Engineer: Which surface of the target does this nanobody cover? The target is a C40 family peptidase from Veillonella parvula.

Target sequence: RLADEQYNVGVDVSRANLKAGDLVFFETYEPGPSHSGIYIGDGKFISATSSRGVAVADLDTGYWGERYIGAKRVVH

Starting nanobody: QVQLVESGGGLVQAGGSLRLSCAASGSNLSIFEMGWYRQAPGKQREVVATSDEDGNTYYADSVKGRFTISRDNDKNTVDLQMNNLKPEDTADYYCRALVYVNGAFLRSYWGQGTQVTVSS

A model of the two together, with the target as the first chain:
């Protein structure tokens, strides 16, 4: 599961500290971080998991807002 | 297991104020990211405000300058002070805790909600 592997790297980032490029994680149909995306600012993120191209979605409302469970910043 | 209980909702005139409180049991809130969410009739649930364990806060644009989230780690509560209330703020308000469980992944807990009605 790619989302689980991504979630285990980097440092935790709260909603207040979220910046473009941070990984955002969601709990969807199974326990734990089962979906991920890249935060792009202004409450939006990009997800590749269901896209036939780039899909932009709202982080803070509706389906994704209810399922948001955290963010990570990969430090290199 | 974390349990969250909201209180403080009610009916208020537009321009008025309410203070919501979320009391937690089963764990110490000081290690969690806490948040308030709301769901108006016929709308999707949305974030209102969050407070991380370091005290950094996030506010939705629709409530900035009017709402203030605060924590009291001694009482194990997180509050939402709502000022200059508008009819658009009418909703069920929910407390949420994001908790890290056993190093494997975060989990979230929701309260049962408290109703706020703002009359014109």
């Amino acid at each position: 599961r790619l989302a689980d592997e991504q979630y285990n790297v980097g440092v935790d980032v709260s909603r207040a500290n979220l910046k473009a490029g941070d990984l955002v994680f969601f709990e969807t149909y199974e326990p734990g971080p089962s979906h991920s995306g890249i935060y792009i600012g202004d409450g939006k993120f990009i997800s590749a998991t269901s896209s036939r191209g780039v899909a932009v979605a709202d982080l803070d409302t509706g389906y994704w807002g209810e399922r948001y469970i955290g963010a990570k910043r990969v430090v290199h | 297991q974390v349990q969250l209980v909201e209180s403080g909702g009610g009916l208020v005139q537009a321009g008025g104020s309410l203070r919501l409180s979320c009391a937690a049991s089963g764990s110490n809130l000081s290690i969690f990211e806490m948040g308030w969410y709301r769901q108006a009739p016929g709308k999707q649930r949305e974030v209102v405000a969050t407070s991380d364990e370091d005290g950094n806060t996030y506010y939705a644009d629709s409530v900035k300058g009017r709402f203030t989230i605060s924590r009291d780690n001694d009482k194990n509560t997180v509050d939402l002070q709502m000022n200059n209330l508008k009819p658009e703020d009418t909703a069920d308000y929910y407390c949420r805790a994001l908790v890290y469980v056993n190093g494997a992944f975060l989990r979230s807990y929701w309260g049962q909600g408290t109703q706020v009605t703002v009359s014109s």

Analyst: It covers two neighboring stretches. Target S14, R15 and A16 meet binder E33 in CDR1 and D52 and Y58 in CDR2. The target's stretch from D60 to I69 meets framework residues 44 to 47, along with R96 and L98 in CDR3. Numbering runs sequentially along each chain and follows no antibody scheme. Every structure and effect here is predicted, and none is measured.

Engineer: Call the best design at each point the parent. Will the target be bound less tightly after the binder mutation L106A?

Analyst: No, equally tightly by prediction, so the starting design remains the parent. In CDR3, L106 has no lasting contact, whereas A106 makes a backbone hydrogen bond to target Y7 and rests against target I69. Binder Y100 also settles against target D12, while binder Y58 loses its packing with target D60. The new contacts bring no clear net benefit.

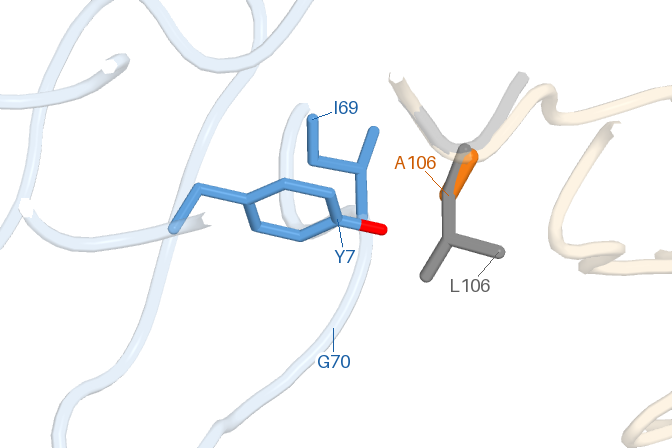
L106A is shown near target Y7, I69 and G70, with the old side chain gray, the new one orange and target residues blue. Here and below, any dashes link polar atoms that lie close in one sampled model; a bond that most other predictions lack is treated as absent in the text.

Engineer: Is F105Y/L106A an improvement or a regression?

Analyst: Neither; it is predicted to perform on par and is not kept. Binder F105 only grazes target Y7 and G32, while tyrosine lies against the target loop at G32 and P33. The contact changes seen with L106A alone recur, and binder Y100 also reaches target G70, again without evident gain.

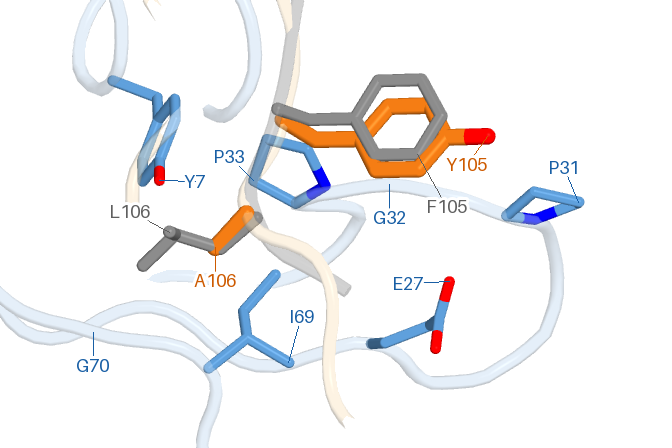
F105Y/L106A is shown with target residues including Y7, G32, P33 and I69.

Engineer: Would F32L/A104R likely compromise the binder's hold?

Analyst: Unlikely; the hold is predicted to tighten greatly, and this mutant becomes the parent. In CDR1, F32 has no stable partner, and the smaller L32 just reaches target D12. In CDR3, A104 brushes target Y7, whereas the long, polar R104 hydrogen-bonds to target N8.

Elsewhere, binder D52 gains a hydrogen bond to target N17, and binder R96 shifts a hydrogen bond from the backbone of target E66 to that of G65 while settling against target Y68. Binder E33 and Y58 lose packing with target S14 and D60, respectively. Such scattered changes suggest that the interface reseats, but neither mutation can take the credit alone.

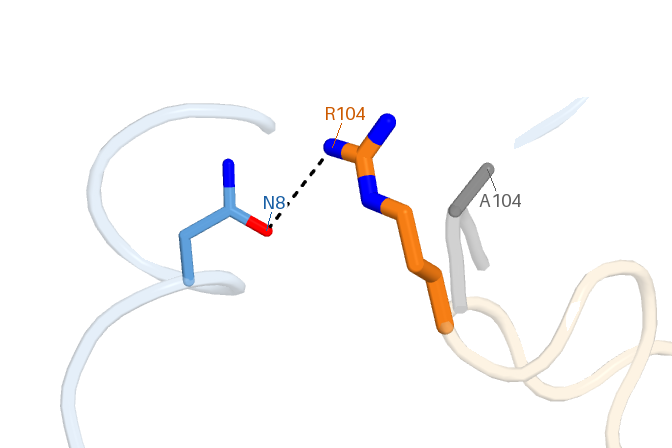
A104R is shown with target N8.

Engineer: Would L106A, made on this new parent, be preferred for engaging the target?

Analyst: Yes, it is predicted to bind better, and the parent now carries F32L/A104R/L106A. Both leucine and alanine make the backbone hydrogen bond to target Y7 here, so the differences lie elsewhere. Binder L32 packs against target D12, binder E33 regains target S14, and binder Y100 hydrogen-bonds to target K72. Binder R96 gives up its contacts with target G65 and Y68.

A smaller side chain may let the loops settle closer. The same mutation is neutral in the starting design, so its value depends on the residues that accompany it.

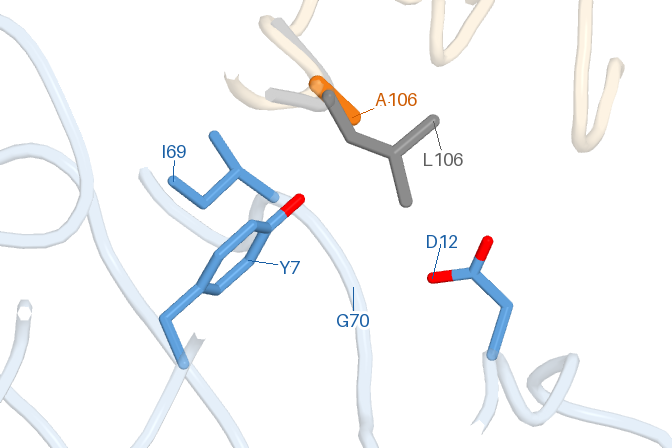
L106A is shown with target Y7, D12, I69 and G70.

Engineer: What's the binding verdict on T50V/R107P?

Analyst: Unfavorable: much weaker predicted binding, so the parent stays. Binder R107 forms a salt bridge with target E27, which proline hardly reaches. In CDR2, T50 lightly touches target R15 and A16, and valine keeps no consistent contact. Binder L32 and Y100 also lose packing with target D12, and binder D52 loses target N17, although binder R96 gains hydrogen bonds to the target backbone.

Losing the charge pair while constraining CDR3 with proline is a plausible cause, but T50V may contribute.

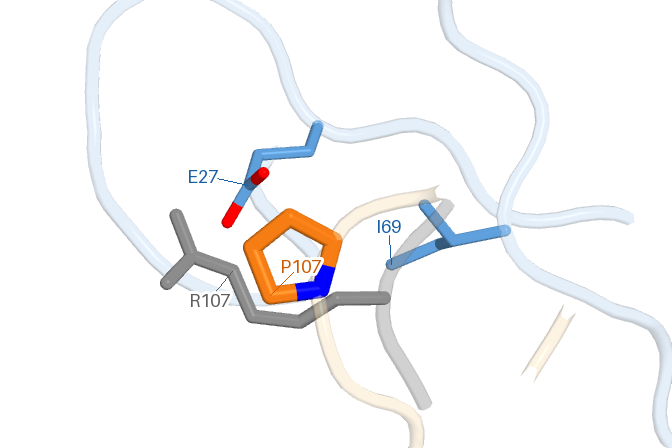
R107P is shown with target E27 and I69.

Engineer: Evaluate F105Y: better binder, worse binder, or equivalent?

Analyst: Equivalent in the predictions, so F105 stays. In this parent, either ring lies against target Y7, G32 and P33. Glycine and proline offer a surface that suits a flat aromatic ring, and the added hydroxyl finds no steady hydrogen bond with the target.

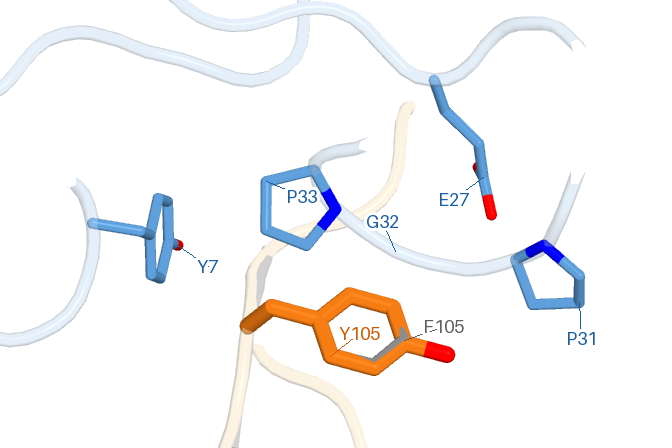
F105Y is shown with target Y7, E27 and P31 to P33.

Engineer: Will the target be bound less tightly after S30R/F105Y?

Analyst: No, it is expected to be held about as tightly, and the parent is unchanged. Binder S30 in CDR1 has no regular partner, and arginine only skims target D12. Y105 keeps the phenylalanine's contacts. Binder R96 gains a hydrogen bond to the backbone of target Y68, while binder L32 loses its packing against target D12.

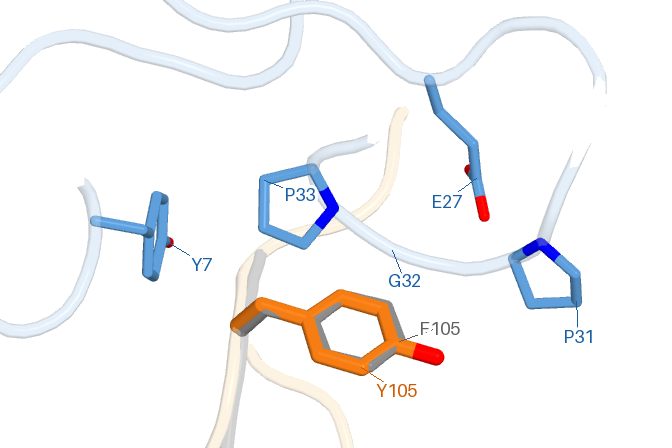
The F105Y mutation of this pair is shown with target residues including Y7, G32 and P33.

Engineer: In terms of binding, is T57V an improvement or a regression?

Analyst: Neither; it is computed to match the parent and is set aside. Threonine and the similarly shaped valine both make only glancing contact with target A16, so the hydroxyl at this CDR2 position appears to matter little.

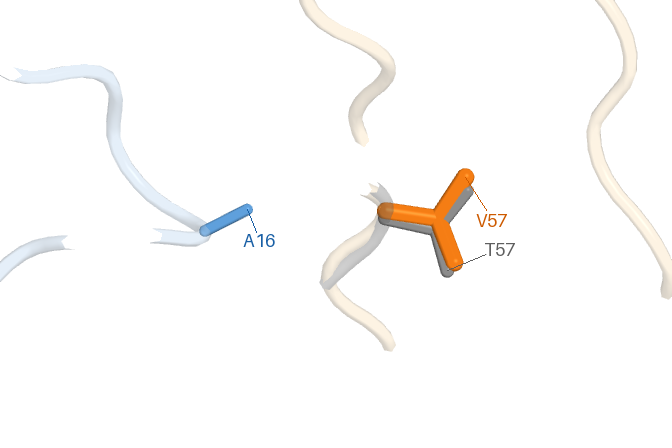
T57V is shown with target A16.

Engineer: Would E53R/F105Y likely loosen the hold on the target?

Analyst: Unlikely; the predicted hold stays the same, as does the parent. Position 53 in CDR2 makes no sustained contact with either charge, and the ring at binder position 105 still covers target Y7, G32 and P33.

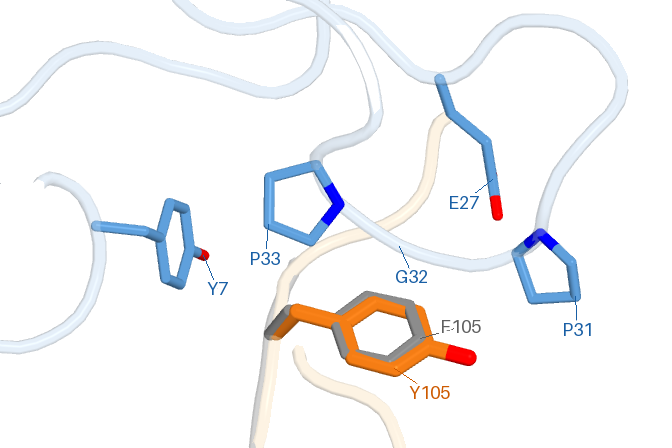
F105Y is shown beside target Y7, E27, P31, G32 and P33.

Engineer: Would S30R alone be preferred over the parent?

Analyst: No; neither is predicted to bind better. Arginine reaches the fringe of target D12, where serine has no steady contact, but forms no salt bridge. Merely bringing opposite charges near each other seems insufficient here.

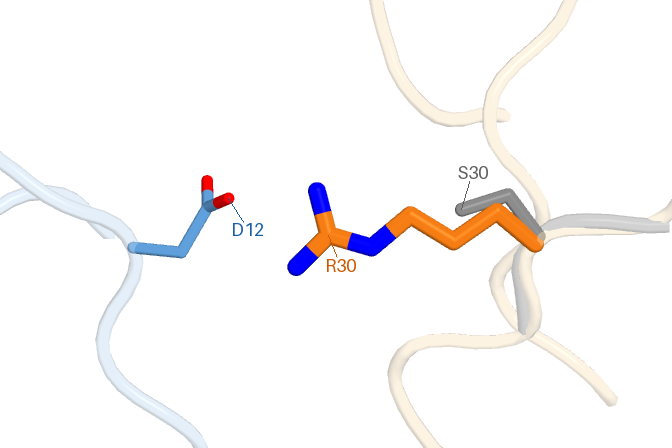
S30R is shown with target D12.

Engineer: What's the verdict on E33Y/F105T?

Analyst: Unfavorable: far weaker predicted binding, and the mutant is dropped. In the parent, E33 lies against target S14 and R15 and hydrogen-bonds to the R15 backbone, while F105 covers target Y7, G32 and P33. The mutant cannot be placed reliably on the target, so its contacts are unknown. A bulky tyrosine may fail to replace the carboxylate, and threonine lacks a ring's broad face, but the two effects cannot be separated.

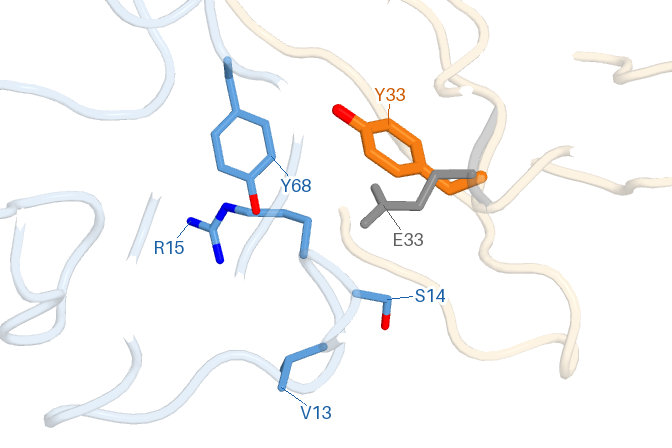
E33Y is shown with the mutant laid onto the parent's pose, near target V13, S14, R15 and Y68.

Engineer: Evaluate T50A/R107P: better, worse, or equivalent?

Analyst: A far worse binder by prediction, so it is not carried forward. Alanine loses the light contact of binder T50 with target R15 and A16, and proline again removes the salt bridge to target E27. New hydrogen bonds, from binder Y58 to target D60 and from binder R96 to the backbone of target G65 and E66, do not compensate. R107P is the common suspect, although both mutants containing it also replace T50.

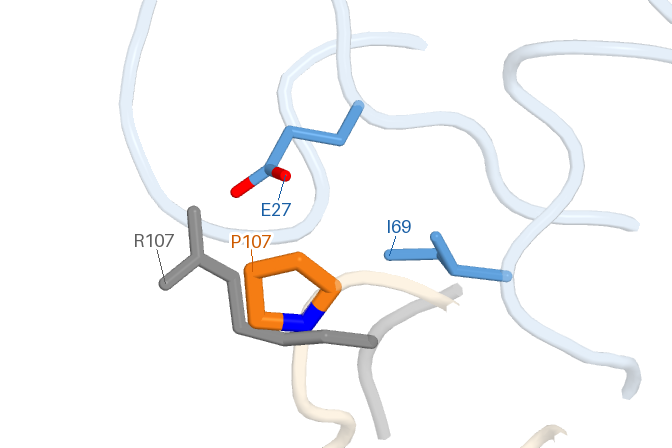
The R107P mutation of this pair is shown with target E27 and I69.

Engineer: Will the target be bound less tightly after Y58L/F105M?

Analyst: Yes, less tightly according to the predictions, and the parent stands. Leucine preserves the packing of binder Y58 against target R15 and A16, but has no hydroxyl to hydrogen-bond with R15. Methionine at 105 retains target P33 and loses Y7 and G32. Binder L32 also slips from target D12, while binder R96 gains a hydrogen bond to the backbone of target Y68. Losing either aromatic residue could explain the decline.

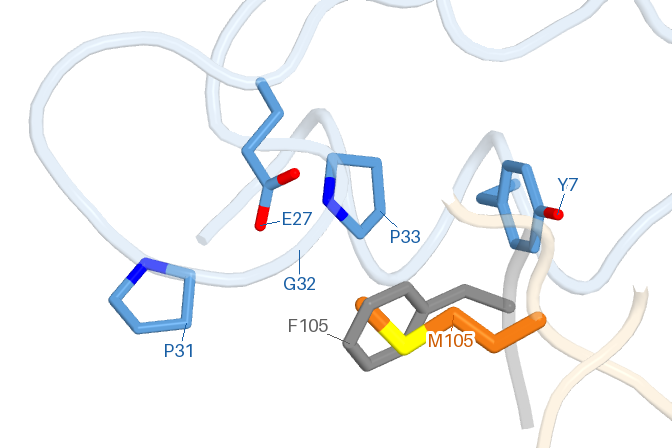
F105M is shown with target residues including Y7, G32 and P33.

Engineer: Is N102S an improvement or a regression over the parent?

Analyst: Neither; modelled binding is on par, so N102 remains. Neither small polar side chain engages the target consistently from this CDR3 position. Binder R96 picks up a hydrogen bond to the backbone of target Y68, with no apparent benefit.

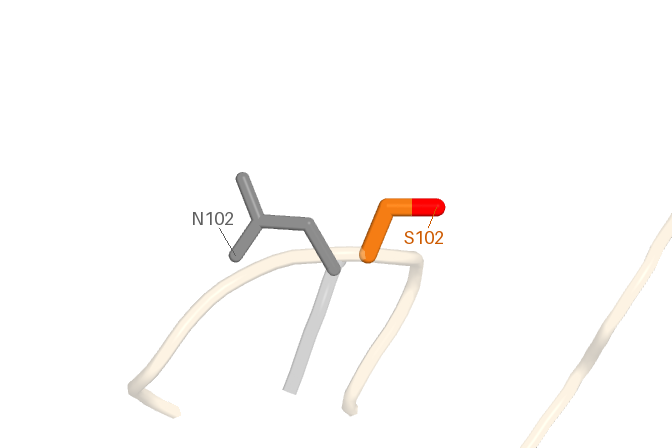
N102S is shown with no target residue close enough to draw.

Engineer: Would E53R by itself compromise the hold?

Analyst: Unlikely; the hold is expected to stay the same, and the parent is retained. Neither glutamate nor arginine has a steady target partner here, which probably explains why even a charge reversal is tolerated right beside the hydrogen-bonding binder residue D52.

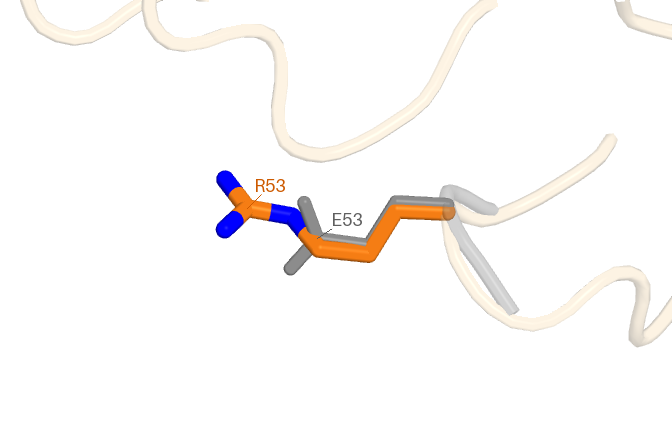
E53R is shown with no target residue within drawing range.

Engineer: Would the S108P mutant be preferred for engaging the target?

Analyst: No, the parent is predicted to bind better and is kept. S108 in CDR3 just brushes target Y68 and I69. Proline does likewise and also grazes target E66, so the contacts do not explain the loss. Proline's rigid ring and missing backbone NH may disturb the loop.

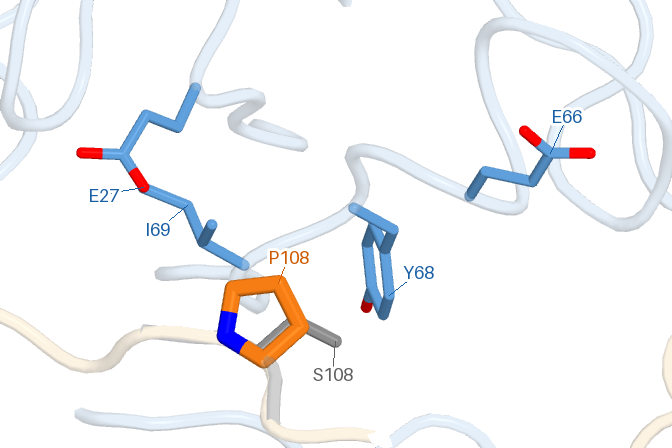
S108P is shown with target E27, E66, Y68 and I69.

Engineer: What's the binding verdict on N102S/R104G?

Analyst: Indifferent: no real predicted change, and no new parent. Binder position 102 remains unengaged, and binder L32 loses its packing against target D12. In this parent R104 only brushes target Y7, as glycine does. Its earlier hydrogen bond to target N8 is already absent, which may be why the side chain is dispensable.

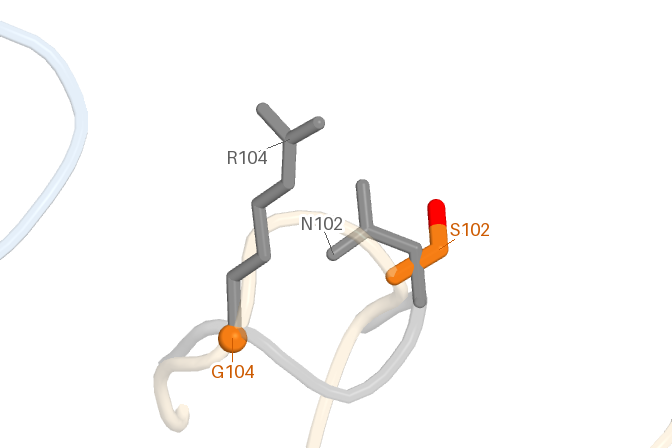
N102S/R104G is shown with no target residue near enough to include.

Engineer: Evaluate R104L: better binder, worse binder, or equivalent?

Analyst: Equivalent as modelled, so R104 stays. Leucine has the same marginal contact with target Y7 as arginine. This parent evidently needs no positive charge at 104. That hints at a role for F32L in the earlier large gain, but no mutant isolates it.

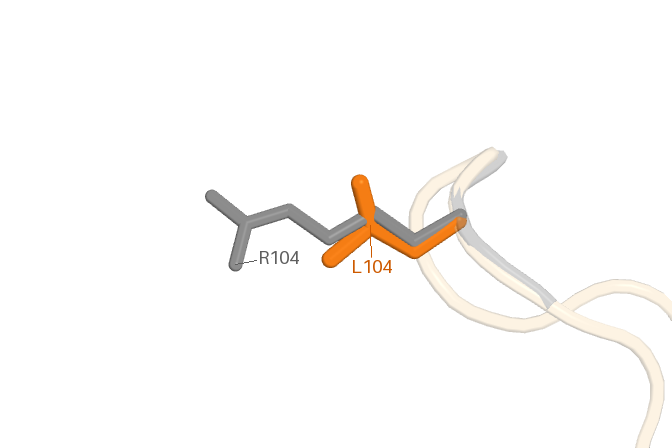
R104L is shown with no target residue close enough to draw.

Engineer: Will the target be bound less tightly after S108Q?

Analyst: Yes, predicted binding is weaker, and the parent keeps S108. Where serine only skims target Y68 and I69, glutamine packs against Y68 and hydrogen-bonds to the backbone of target E66. However, binder framework residue W110 loses its packing against E66. Since proline also does worse, this position may have little room for anything larger than serine.

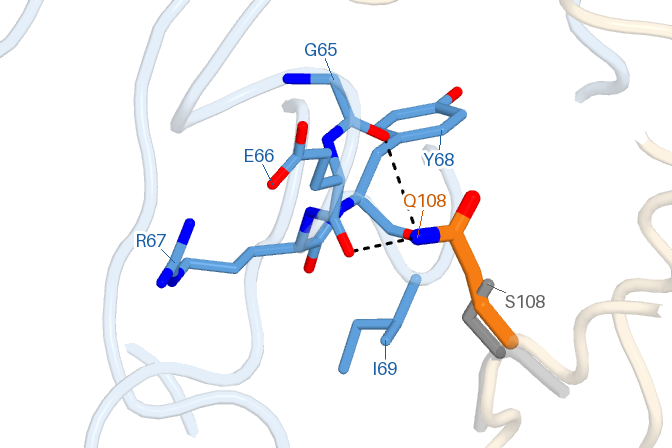
S108Q is shown with target residues G65 through I69.

Engineer: Which design is best overall?

Analyst: F32L/A104R/L106A, which is predicted to bind far better than the starting design and has a confidently modelled interface.

Its sequence: QVQLVESGGGLVQAGGSLRLSCAASGSNLSILEMGWYRQAPGKQREVVATSDEDGNTYYADSVKGRFTISRDNDKNTVDLQMNNLKPEDTADYYCRALVYVNGRFARSYWGQGTQVTVSS

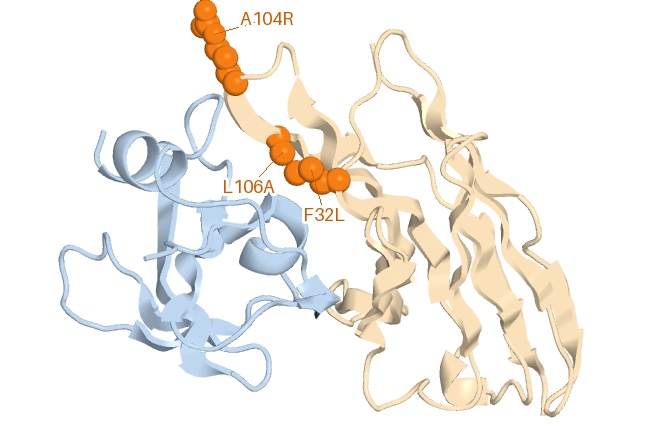
The whole final complex is shown with the target pale blue, the binder pale orange and the side chains of F32L/A104R/L106A as orange spheres.

Engineer: What does this target want from a binder?

Analyst: The predictions favor polar partners for target S14 to N17: carboxylates at binder 33 and 52, and a tyrosine at 58 that both packs and hydrogen-bonds. Binder L32 and Y100 rest against target D12, and Y100 also hydrogen-bonds to target D12 and K72. The binder framework pairs its backbone with target G62 and D60 through R45 and V47, while binder L98 covers target Y68 and I69 and binder W110 meets target E66. Several of these positions are never varied, so their importance is inferred from contacts alone.

In CDR3, the predictions favor phenylalanine or tyrosine at 105 against target Y7, G32 and P33, alanine at 106 once F32L/A104R is present, arginine at 107 opposite target E27, and a small serine at 108. Binder positions 30, 53, 57, 102 and 104 tolerate the replacements examined in the final design without gaining from them.

They disfavor proline or glutamine at 108, and the pairs T50V/R107P, T50A/R107P, E33Y/F105T and Y58L/F105M, within which blame remains unresolved. Extra hydrogen bonds are a poor guide on their own: those from binder R96 to the target backbone appear in mutants predicted to be better, equal and worse.